User: The target is the CsgBAC operon transcriptional regulatory protein from Roseovarius.

Target sequence: MLPDPEPSEANDIANACQSKPSKLKAHNAAVIAKLTAREFQIMDFIAKGERNKTIARLLGLSEHTIKLHVHNIFGKIGVDNRTSAARWYLSKNAQLEIE

Starting minibinder sequence: SPMKELQRFEKEAERVYEIAKTKGKEEGRKAALELAKEMGKAGTAAARDALDTLLNIAEHAGISPEEVREVYRNA

Predicted starting complex, target first:
């Protein structure tokens, strides 16, 4: 349990790391509702560790198109890299939003 | 099939990007609006899903995503 609200930089960092499951869960549910069927397919492959070239081949699209889908997905879920996207997707309650 | 229709629209959006990069933004814009109109007339879930691809391409090519969406909606 964190201490009383005092002006402390260390406590602010610790608070940022604390889980906020109800608010984060509601946000992730809203984001999940906005993903298209194709975007879910792509996220499933990303979570399995597949590379864009492989995903493109499996879906019959260009690697460039997969990159655009991945870019759009990252914007929707609020991450800026593939590892964070995979961790977000694999989280049972989406509490593992890490940079 | 819905998945083949989705792939068709996605490939057409890929062509729009190539047009914008090789022939210029105005030619890309014309191609994007024509595709948006076709997709809006189709009115299928595949067209709706592919719209995200087209909007993303438009943004990256410097084409107004708002104009693309409006044409899709009004078709």
């Amino acid at each position: 349990m964190l201490p009383d609200p005092e002006p402390s930089e260390a406590n602010d960092i610790a608070n940022a790391c604390q889980s906020k499951p109800s608010k984060l869960k509601a946000h992730n549910a809203a984001v999940i509702a906005k993903l298209t069927a194709r975007e879910f397919q792509i996220m499933d492959f990303i979570a399995k560790g597949e590379r864009n070239k492989t995903i493109a081949r499996l879906l019959g699209l260009s690697e460039h198109t997969i990159k655009l889908h991945v870019h759009n997905i990252f914007g929707k879920i609020g991450v800026d890299n593939r590892t964070s996207a995979a961790r977000w997707y694999l989280s049972k309650n989406a509490q593992l939003e890490i940079e | 099939s819905p998945m083949k229709e989705l792939q068709r629209f996605e490939k057409e959006a890929e062509r729009v990007y190539e047009i914008a990069k090789t022939k210029g933004k105005e030619e890309g814009r014309k191609a994007a609006l024509e595709l948006a109109k076709e997709m809006g007339k189709a009115g299928t879930a595949a067209a709706r899903d592919a719209l995200d691809t087209l909007l993303n391409i438009a943004e990256h090519a410097g084409i107004s995503p708002e104009e693309v969406r409006e044409v899709y909606r009004n078709a």

Every structure and binding outcome discussed here is computed, and none is measured.

I need a binder predicted to be at least as good as the starting one. Does replacing its aspartate 52 and histidine 60, both with glutamate, clear that bar?

Model: Yes, the variant is predicted to surpass it. The starting design has no reliable placement on the target. Now binder Glu52, in helix 3, forms a salt bridge with target Lys76, despite the like charge of target Glu39 nearby. Binder Glu60 grazes the target's His64 and Leu68. The bridge plausibly anchors the helix, though neither replacement is tested alone. This variant becomes the parent, the design on which further replacements are made.

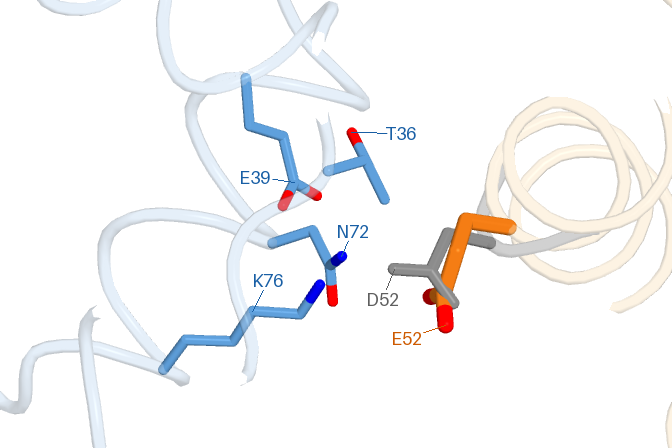
Aspartate 52 to glutamate, with the old side chain gray, the new one orange, and target residues including Glu39 and Lys76 blue. The close-ups each come from a single predicted structure, whose polar contacts are dashed; a bond that most other predictions lack is treated as absent in the text.

User: With lysine 11 to glutamate and aspartate 49 to leucine, would the modelled complex be more or less stable?

Model: Much less stable, with no dependable binding position. In the parent, Lys11 in helix 1 hydrogen-bonds to the backbone of target Gly60, and Asp49 rests against target Thr36. Glutamate cannot donate that bond, and leucine removes a polar group beside Thr36. Either could be responsible.

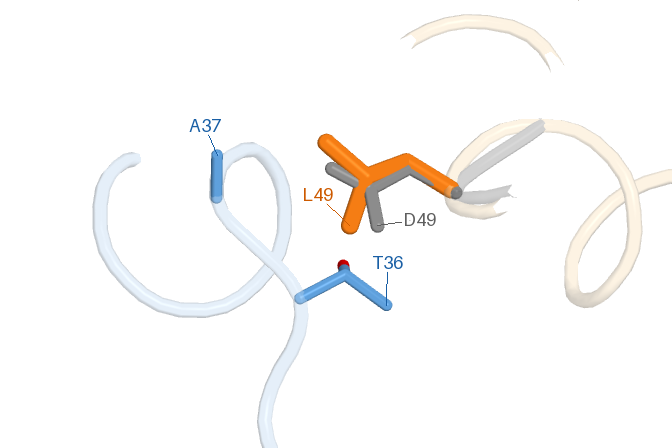
Aspartate 49 to leucine, overlaid on the parent's pose near target Thr36 and Ala37.

User: Where does glutamate 14 to asparagine, with glutamate 60 to alanine, stand against the parent in predicted binding?

Model: Far behind, without a clear docking position. The parent's Glu14 lies against the target's Leu61, Ser62 and Thr65 and hydrogen-bonds to the last two. Asparagine is shorter and neutral, so it may miss those partners, while alanine at 60 would shorten the binder's reach toward target His64.

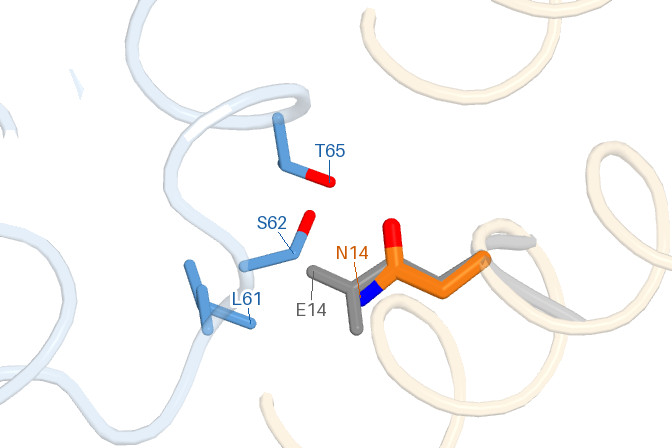
Glutamate 14 to asparagine, overlaid on the parent's pose by target Leu61, Ser62 and Thr65.

User: Is leucine 6 to phenylalanine, with glutamate 14 to glutamine, predicted to bind worse than the parent?

Model: Yes, much worse, and its placement is uncertain. Binder Leu6 sits against target Arg38, where a ring may be too bulky. Glutamine keeps glutamate's length but loses the charge that can strengthen hydrogen bonds to the target's Ser62 and Thr65. The two effects cannot be separated.

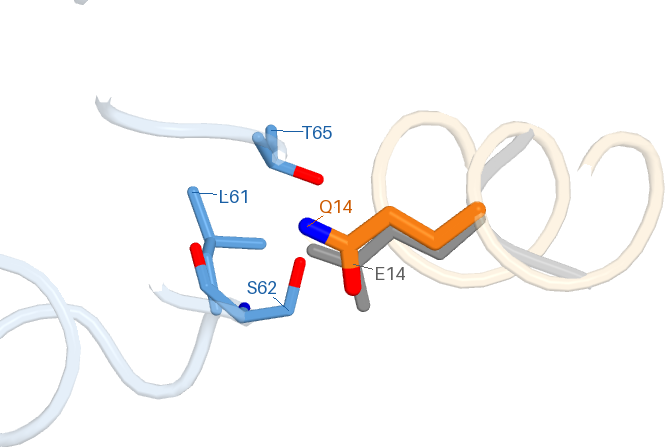
Glutamate 14 to glutamine, superimposed on the parent's pose beside target Leu61, Ser62 and Thr65.

User: Does threonine 53 to glutamate at least match the parent's predicted binding?

Model: No, it falls short, and the model cannot place it reliably. Binder Thr53 only brushes the target's Thr65 and His69. A longer, charged side chain here may have to shed water without finding a partner to repay that cost.

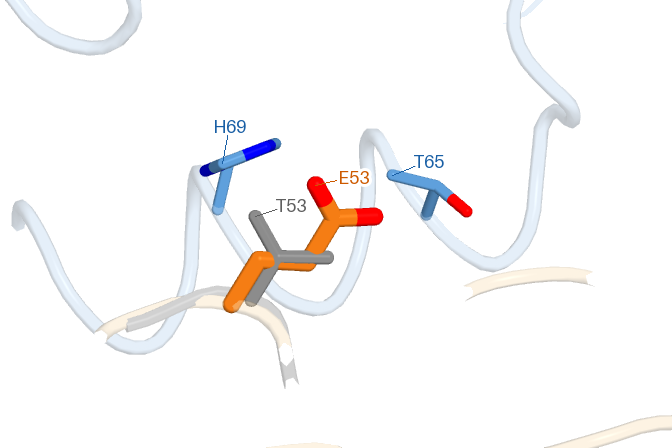
Threonine 53 to glutamate, near target Thr65 and His69.

User: What would glutamate 14 to valine and glutamate 60 to tyrosine do to the complex's predicted stability?

Model: Lower it greatly, leaving no trustworthy pose. Valine's side chain cannot make the hydrogen bonds from binder position 14 to the target's Ser62 and Thr65. Tyrosine also swaps an acid for a large ring near the target's His64 and Leu68, so both could contribute.

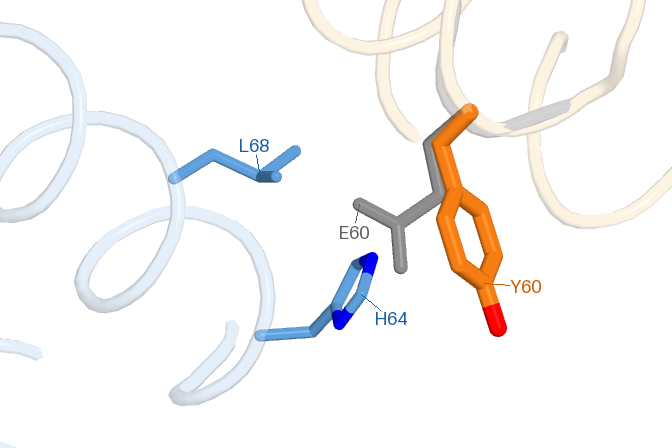
Glutamate 60 to tyrosine, overlaid on the parent's pose near target His64 and Leu68.

User: Where does tyrosine 17 to leucine rank against the parent in predicted binding?

Model: Far ahead. Binder Tyr17, in helix 1, has no lasting contact with the target, and Leu17 just grazes target His64. So light a touch does not explain the gain. Leucine may favor the helix or pack better within the binder, but that is conjecture. This variant is the new parent.

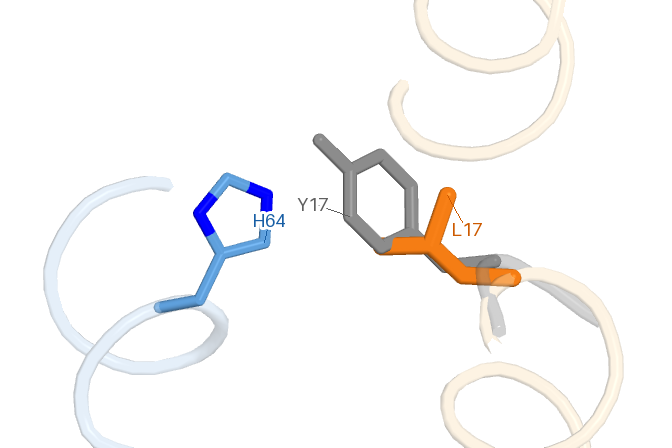
Tyrosine 17 to leucine, beside target His64.

User: Is threonine 53 to isoleucine, with glutamate 59 to lysine, expected to bind worse than this parent?

Model: No, it is predicted to bind much better. Where Thr53 only skimmed the target, Ile53 nestles against its Leu68 and His69, and binder Ile57 now meets Leu68 too. Binder position 59 makes no persistent target contact before or after. A snugger hydrophobic patch is the likelier cause, although the charge reversal could also help. Both replacements carry forward into the parent.

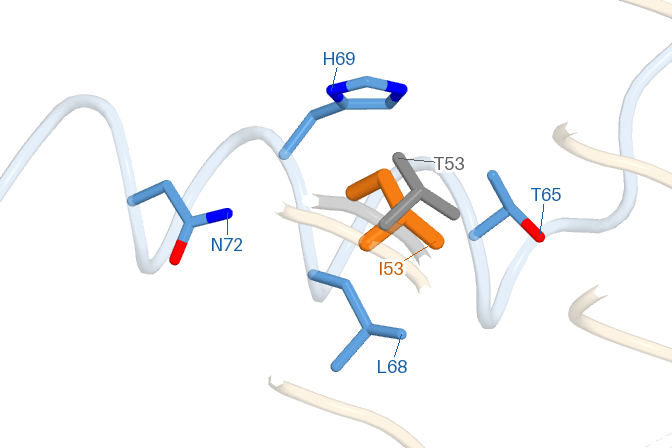
Threonine 53 to isoleucine, among target Thr65, Leu68, His69 and Asn72.

User: Does glutamine 7 to methionine, with aspartate 49 to leucine, reach the parent's level of predicted binding?

Model: No, it falls far short and has no well-defined placement. Binder Gln7 hydrogen-bonds to the backbone of target Leu59, a role methionine cannot fill. Leucine again displaces the binder's Asp49 from beside target Thr36, though again with a second replacement clouding its effect.

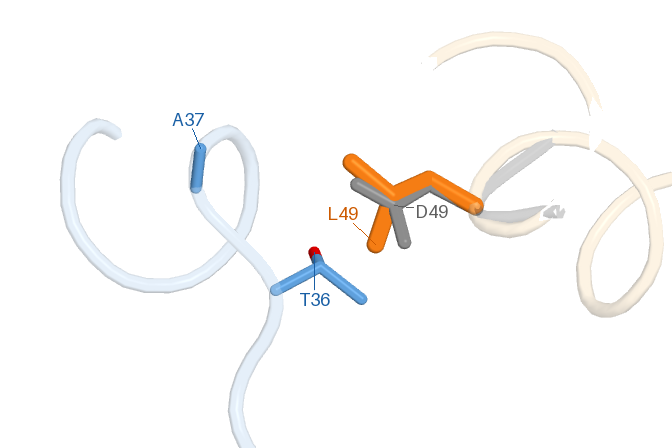
Aspartate 49 to leucine, superimposed on the parent's pose beside target Thr36 and Ala37.

User: If methionine 3 to leucine and glutamine 7 to methionine went in, would the modelled complex be more or less stable?

Model: Less stable. Met7 trades the bond to the target's Leu59 backbone for faint contacts with its Arg38, Leu59 and Leu61. Binder Met3 brushes the target's Ala37, Arg38 and Gln41, whereas Leu3 reaches only Gln41. Binder Lys11 gains a hydrogen bond to the target's Gly60 backbone, apparently not enough to compensate. The milder loss hints that Leu49 adds to the damage in the previous variant.

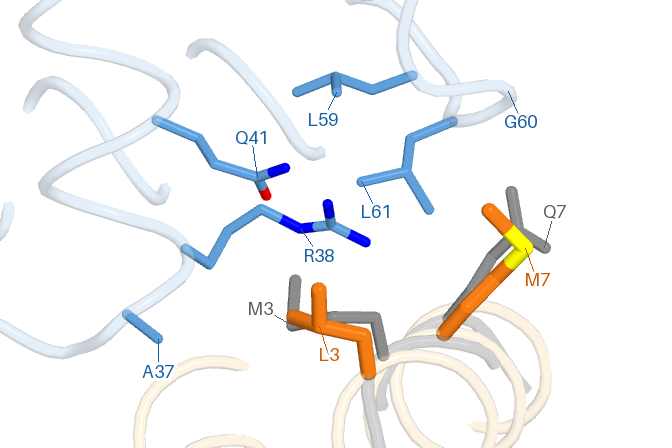
Glutamine 7 to methionine and methionine 3 to leucine, near target Arg38, Gln41, Leu59 and Leu61.

User: Where do the predictions put glutamate 10 to arginine, with glutamate 52 to arginine?

Model: Far behind the parent, with no reliable docking. Binder Glu10 forms a salt bridge with target Arg38, lies against target Leu61 and hydrogen-bonds to target His69. Binder Glu52 pairs with target Lys76. Arginines would turn both salt bridges into encounters between positive charges.

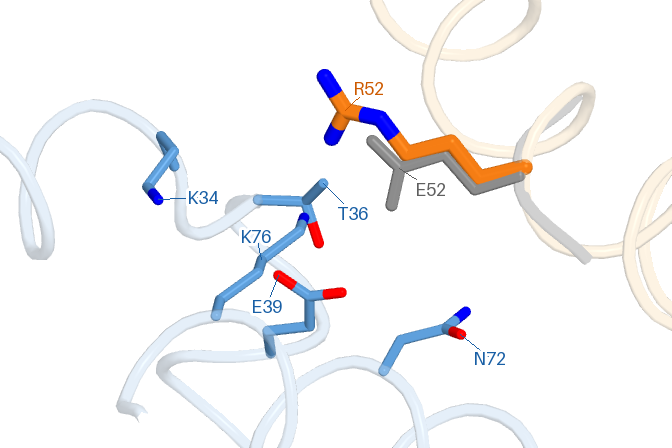
Glutamate 52 to arginine, overlaid on the parent's pose near target Glu39, Asn72 and Lys76.

User: Is lysine 11 to methionine, with glutamate 52 to arginine, a worse binder in the predictions?

Model: Yes, far worse, and it too lacks a convincing pose. In this parent, Lys11 only skims the target's Gly60 and Leu61, so suspicion falls mainly on the lost bridge to target Lys76. Arginine might seem a good partner for target Glu39, but no benefit appears in either variant carrying it.

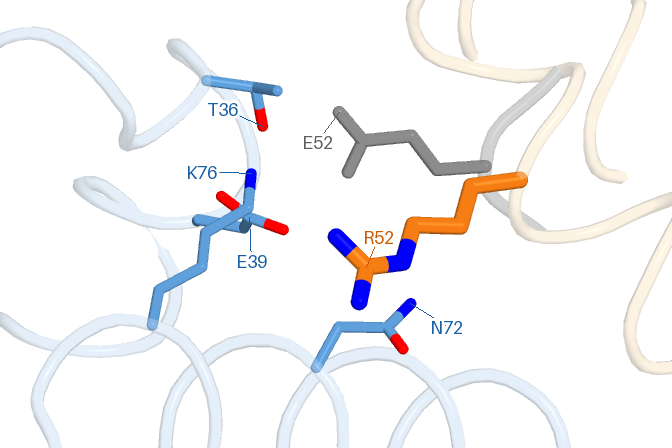
Glutamate 52 to arginine, with target Thr36, Glu39, Asn72 and Lys76.

User: Does isoleucine 53 to arginine keep predicted binding at least at the parent's level?

Model: No, it falls well below, and the binder docks differently. Ile53 fits against the target's Leu68 and His69, but Arg53 ends up against target Gly60, hydrogen-bonding to the backbone of target Leu59. With the earlier glutamate result, this suggests the original patch accommodates neither charge well.

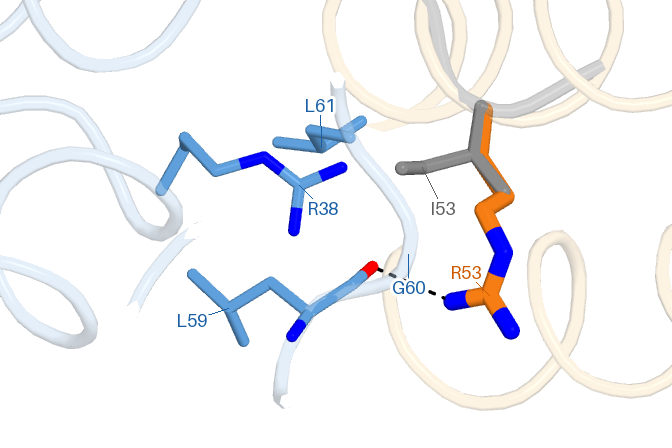
Isoleucine 53 to arginine, with the parent overlaid on the variant's pose near target Arg38, Leu59, Gly60 and Leu61.

User: Would aspartate 49 to glutamate and glutamate 52 to tyrosine make the computed complex more or less stable?

Model: Much less stable. Binder Glu49 stays against target Thr36 and adds a hydrogen bond to it. Binder Tyr52, however, gives up the bridge to target Lys76 and merely grazes target Asn72. The lost charge pair probably outweighs the new bond, although Glu49 is not tested alone.

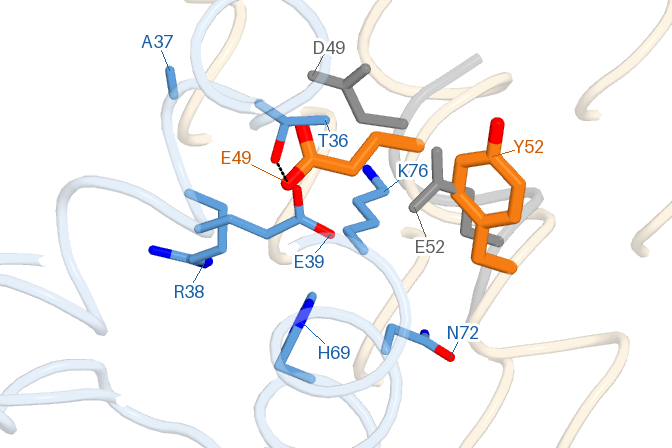
Aspartate 49 to glutamate and glutamate 52 to tyrosine, near target Thr36, Glu39, Asn72 and Lys76.

User: Where does changing both glutamate 10 and glutamate 14 to aspartate leave predicted binding?

Model: Far behind the parent's, with no secure placement. Both charges remain, but each side chain is one carbon shorter. Binder Glu10 reaches the target's Arg38 and His69, and in this parent Glu14 hydrogen-bonds to target Thr65. Length seems to matter at one or both positions, though aspartate's weaker preference for helices could also contribute.

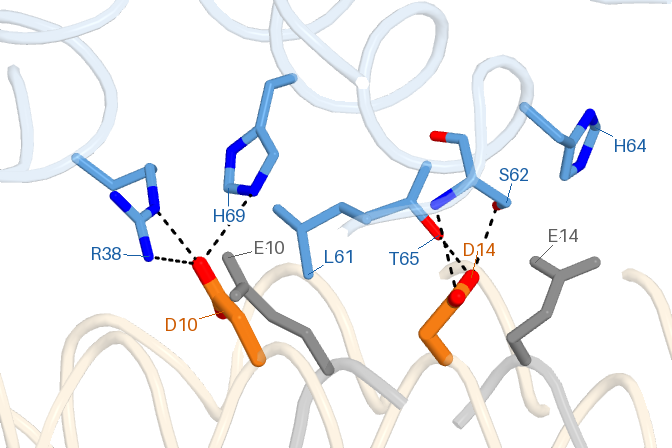
Glutamate 10 and glutamate 14 to aspartate, near target Arg38, Leu61, Thr65 and His69.

User: Is glutamate 10 to lysine, by itself, predicted to bind worse?

Model: Yes, much worse, and in a different pose. Lys10 leaves Glu10's partners, lying instead against the target's Ile32 and Ala33 and hydrogen-bonding to the backbone of its Ala33 and Leu35. Repulsion from target Arg38 plausibly drives the move. This single replacement shows how much depends on binder position 10.

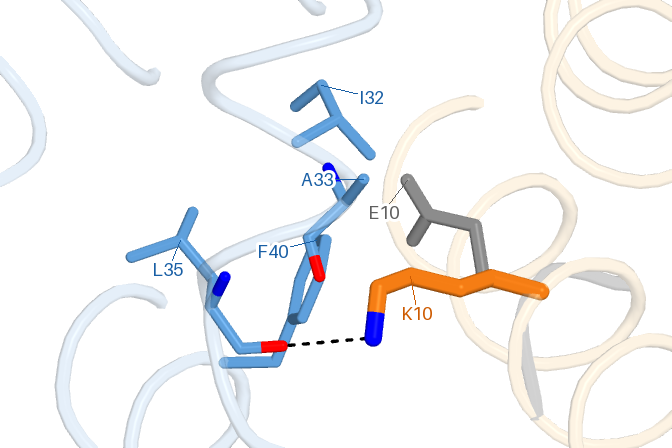
Glutamate 10 to lysine, with the parent overlaid on the variant's pose near target Ile32, Ala33 and Leu35.

User: Does glutamate 52 to leucine meet the parent's standard of predicted binding?

Model: No, it misses by a wide margin. Binder Leu52 settles against target Asn72 but cannot pair with target Lys76, and binder Leu6 loses its contact with target Arg38. Escaping the like charge of target Glu39 appears to be worth less than the salt bridge.

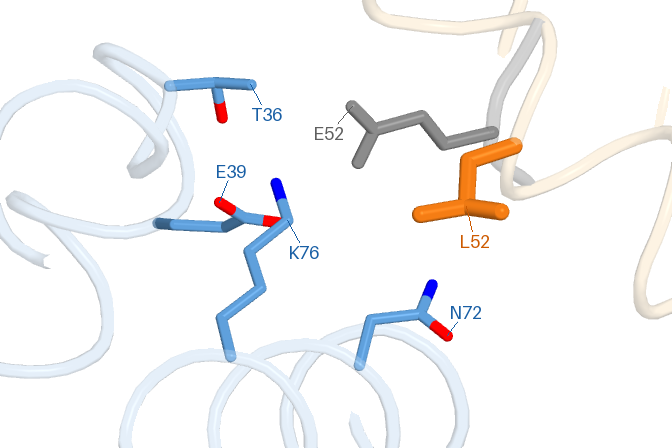
Glutamate 52 to leucine, among target Thr36, Glu39, Asn72 and Lys76.

User: With glutamate 52 to serine, would the modelled complex be more or less stable?

Model: Less stable, though the drop is smaller than with leucine. Binder Ser52 also loses the bridge to target Lys76 and makes only glancing contact with target Asn72. A small polar group is probably easier than a hydrophobic one to accommodate among these charges.

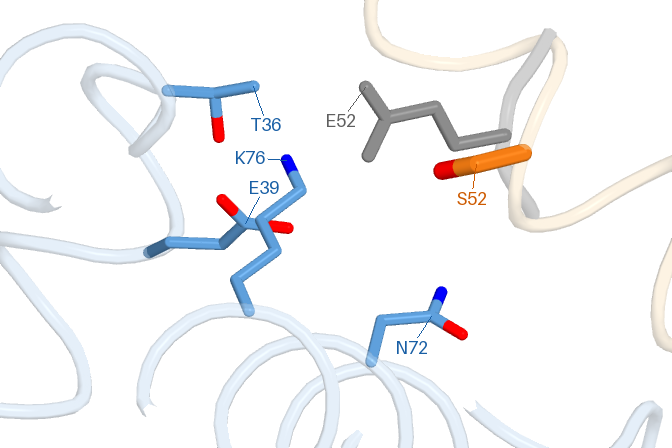
Glutamate 52 to serine, beside target Glu39, Asn72 and Lys76.

User: Where does glutamine 7 to asparagine, with glutamate 60 to tyrosine, stand in predicted binding?

Model: Far behind the parent. The shorter Asn7 hydrogen-bonds to target Arg38 instead of the target's Leu59 backbone. In this parent, Glu60 hydrogen-bonds to target His64, whereas Tyr60 only brushes the target's His64 and Leu68. Either lost bond could account for the decline.

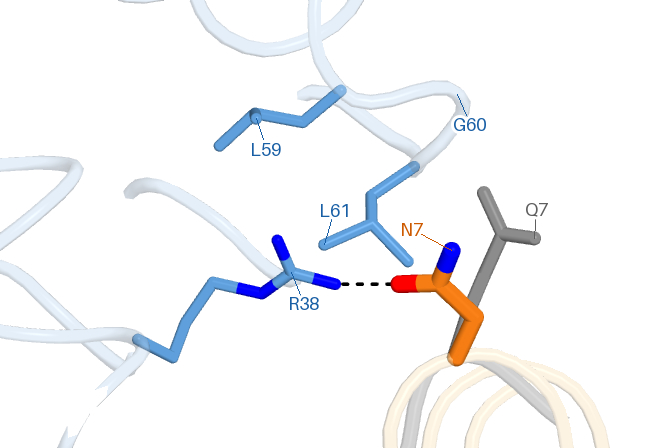
Glutamine 7 to asparagine, near target Arg38, Leu59, Gly60 and Leu61.

User: Which design is best overall, and what does this target want from a binder?

Model: The best carries tyrosine 17 to leucine, aspartate 52 to glutamate, threonine 53 to isoleucine, glutamate 59 to lysine and histidine 60 to glutamate. It is predicted to bind far better than the starting design, through a confidently modelled interface.

Final sequence: SPMKELQRFEKEAERVLEIAKTKGKEEGRKAALELAKEMGKAGTAAARDALEILLNIAKEAGISPEEVREVYRNA

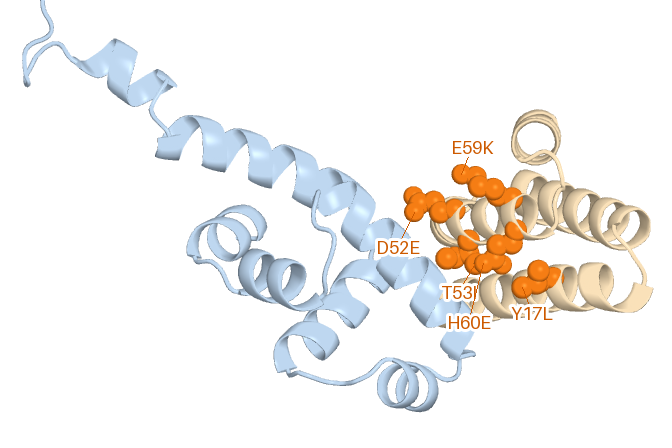
The whole final complex, with the target pale blue, the binder pale orange and side chains that differ from the start as orange spheres.

The predictions favor two binder helices that surround a small hydrophobic patch with long acidic side chains. The clearest preferences are Glu10, pairing with target Arg38, and Glu52, pairing with target Lys76. Between them, binder Ile53 and Ile57 cover target Leu68, helped by binder Asn56, which also hydrogen-bonds to target Asn72. Leucine is strongly favored over tyrosine at binder position 17, for reasons the contacts leave open.

Evidence from paired replacements, which is less direct, favors keeping the binder's hydrogen bonds from Gln7 to the target's Leu59 backbone, from Glu14 to its Thr65 and from Glu60 to its His64. It also supports keeping binder Leu6 against target Arg38 and binder Asp49 against target Thr36.

The predictions argue against positive charge at binder positions 10 and 52, neutral side chains at 52, either charge at 53, and shortening the polar side chains of helix 1, even when their charge is preserved.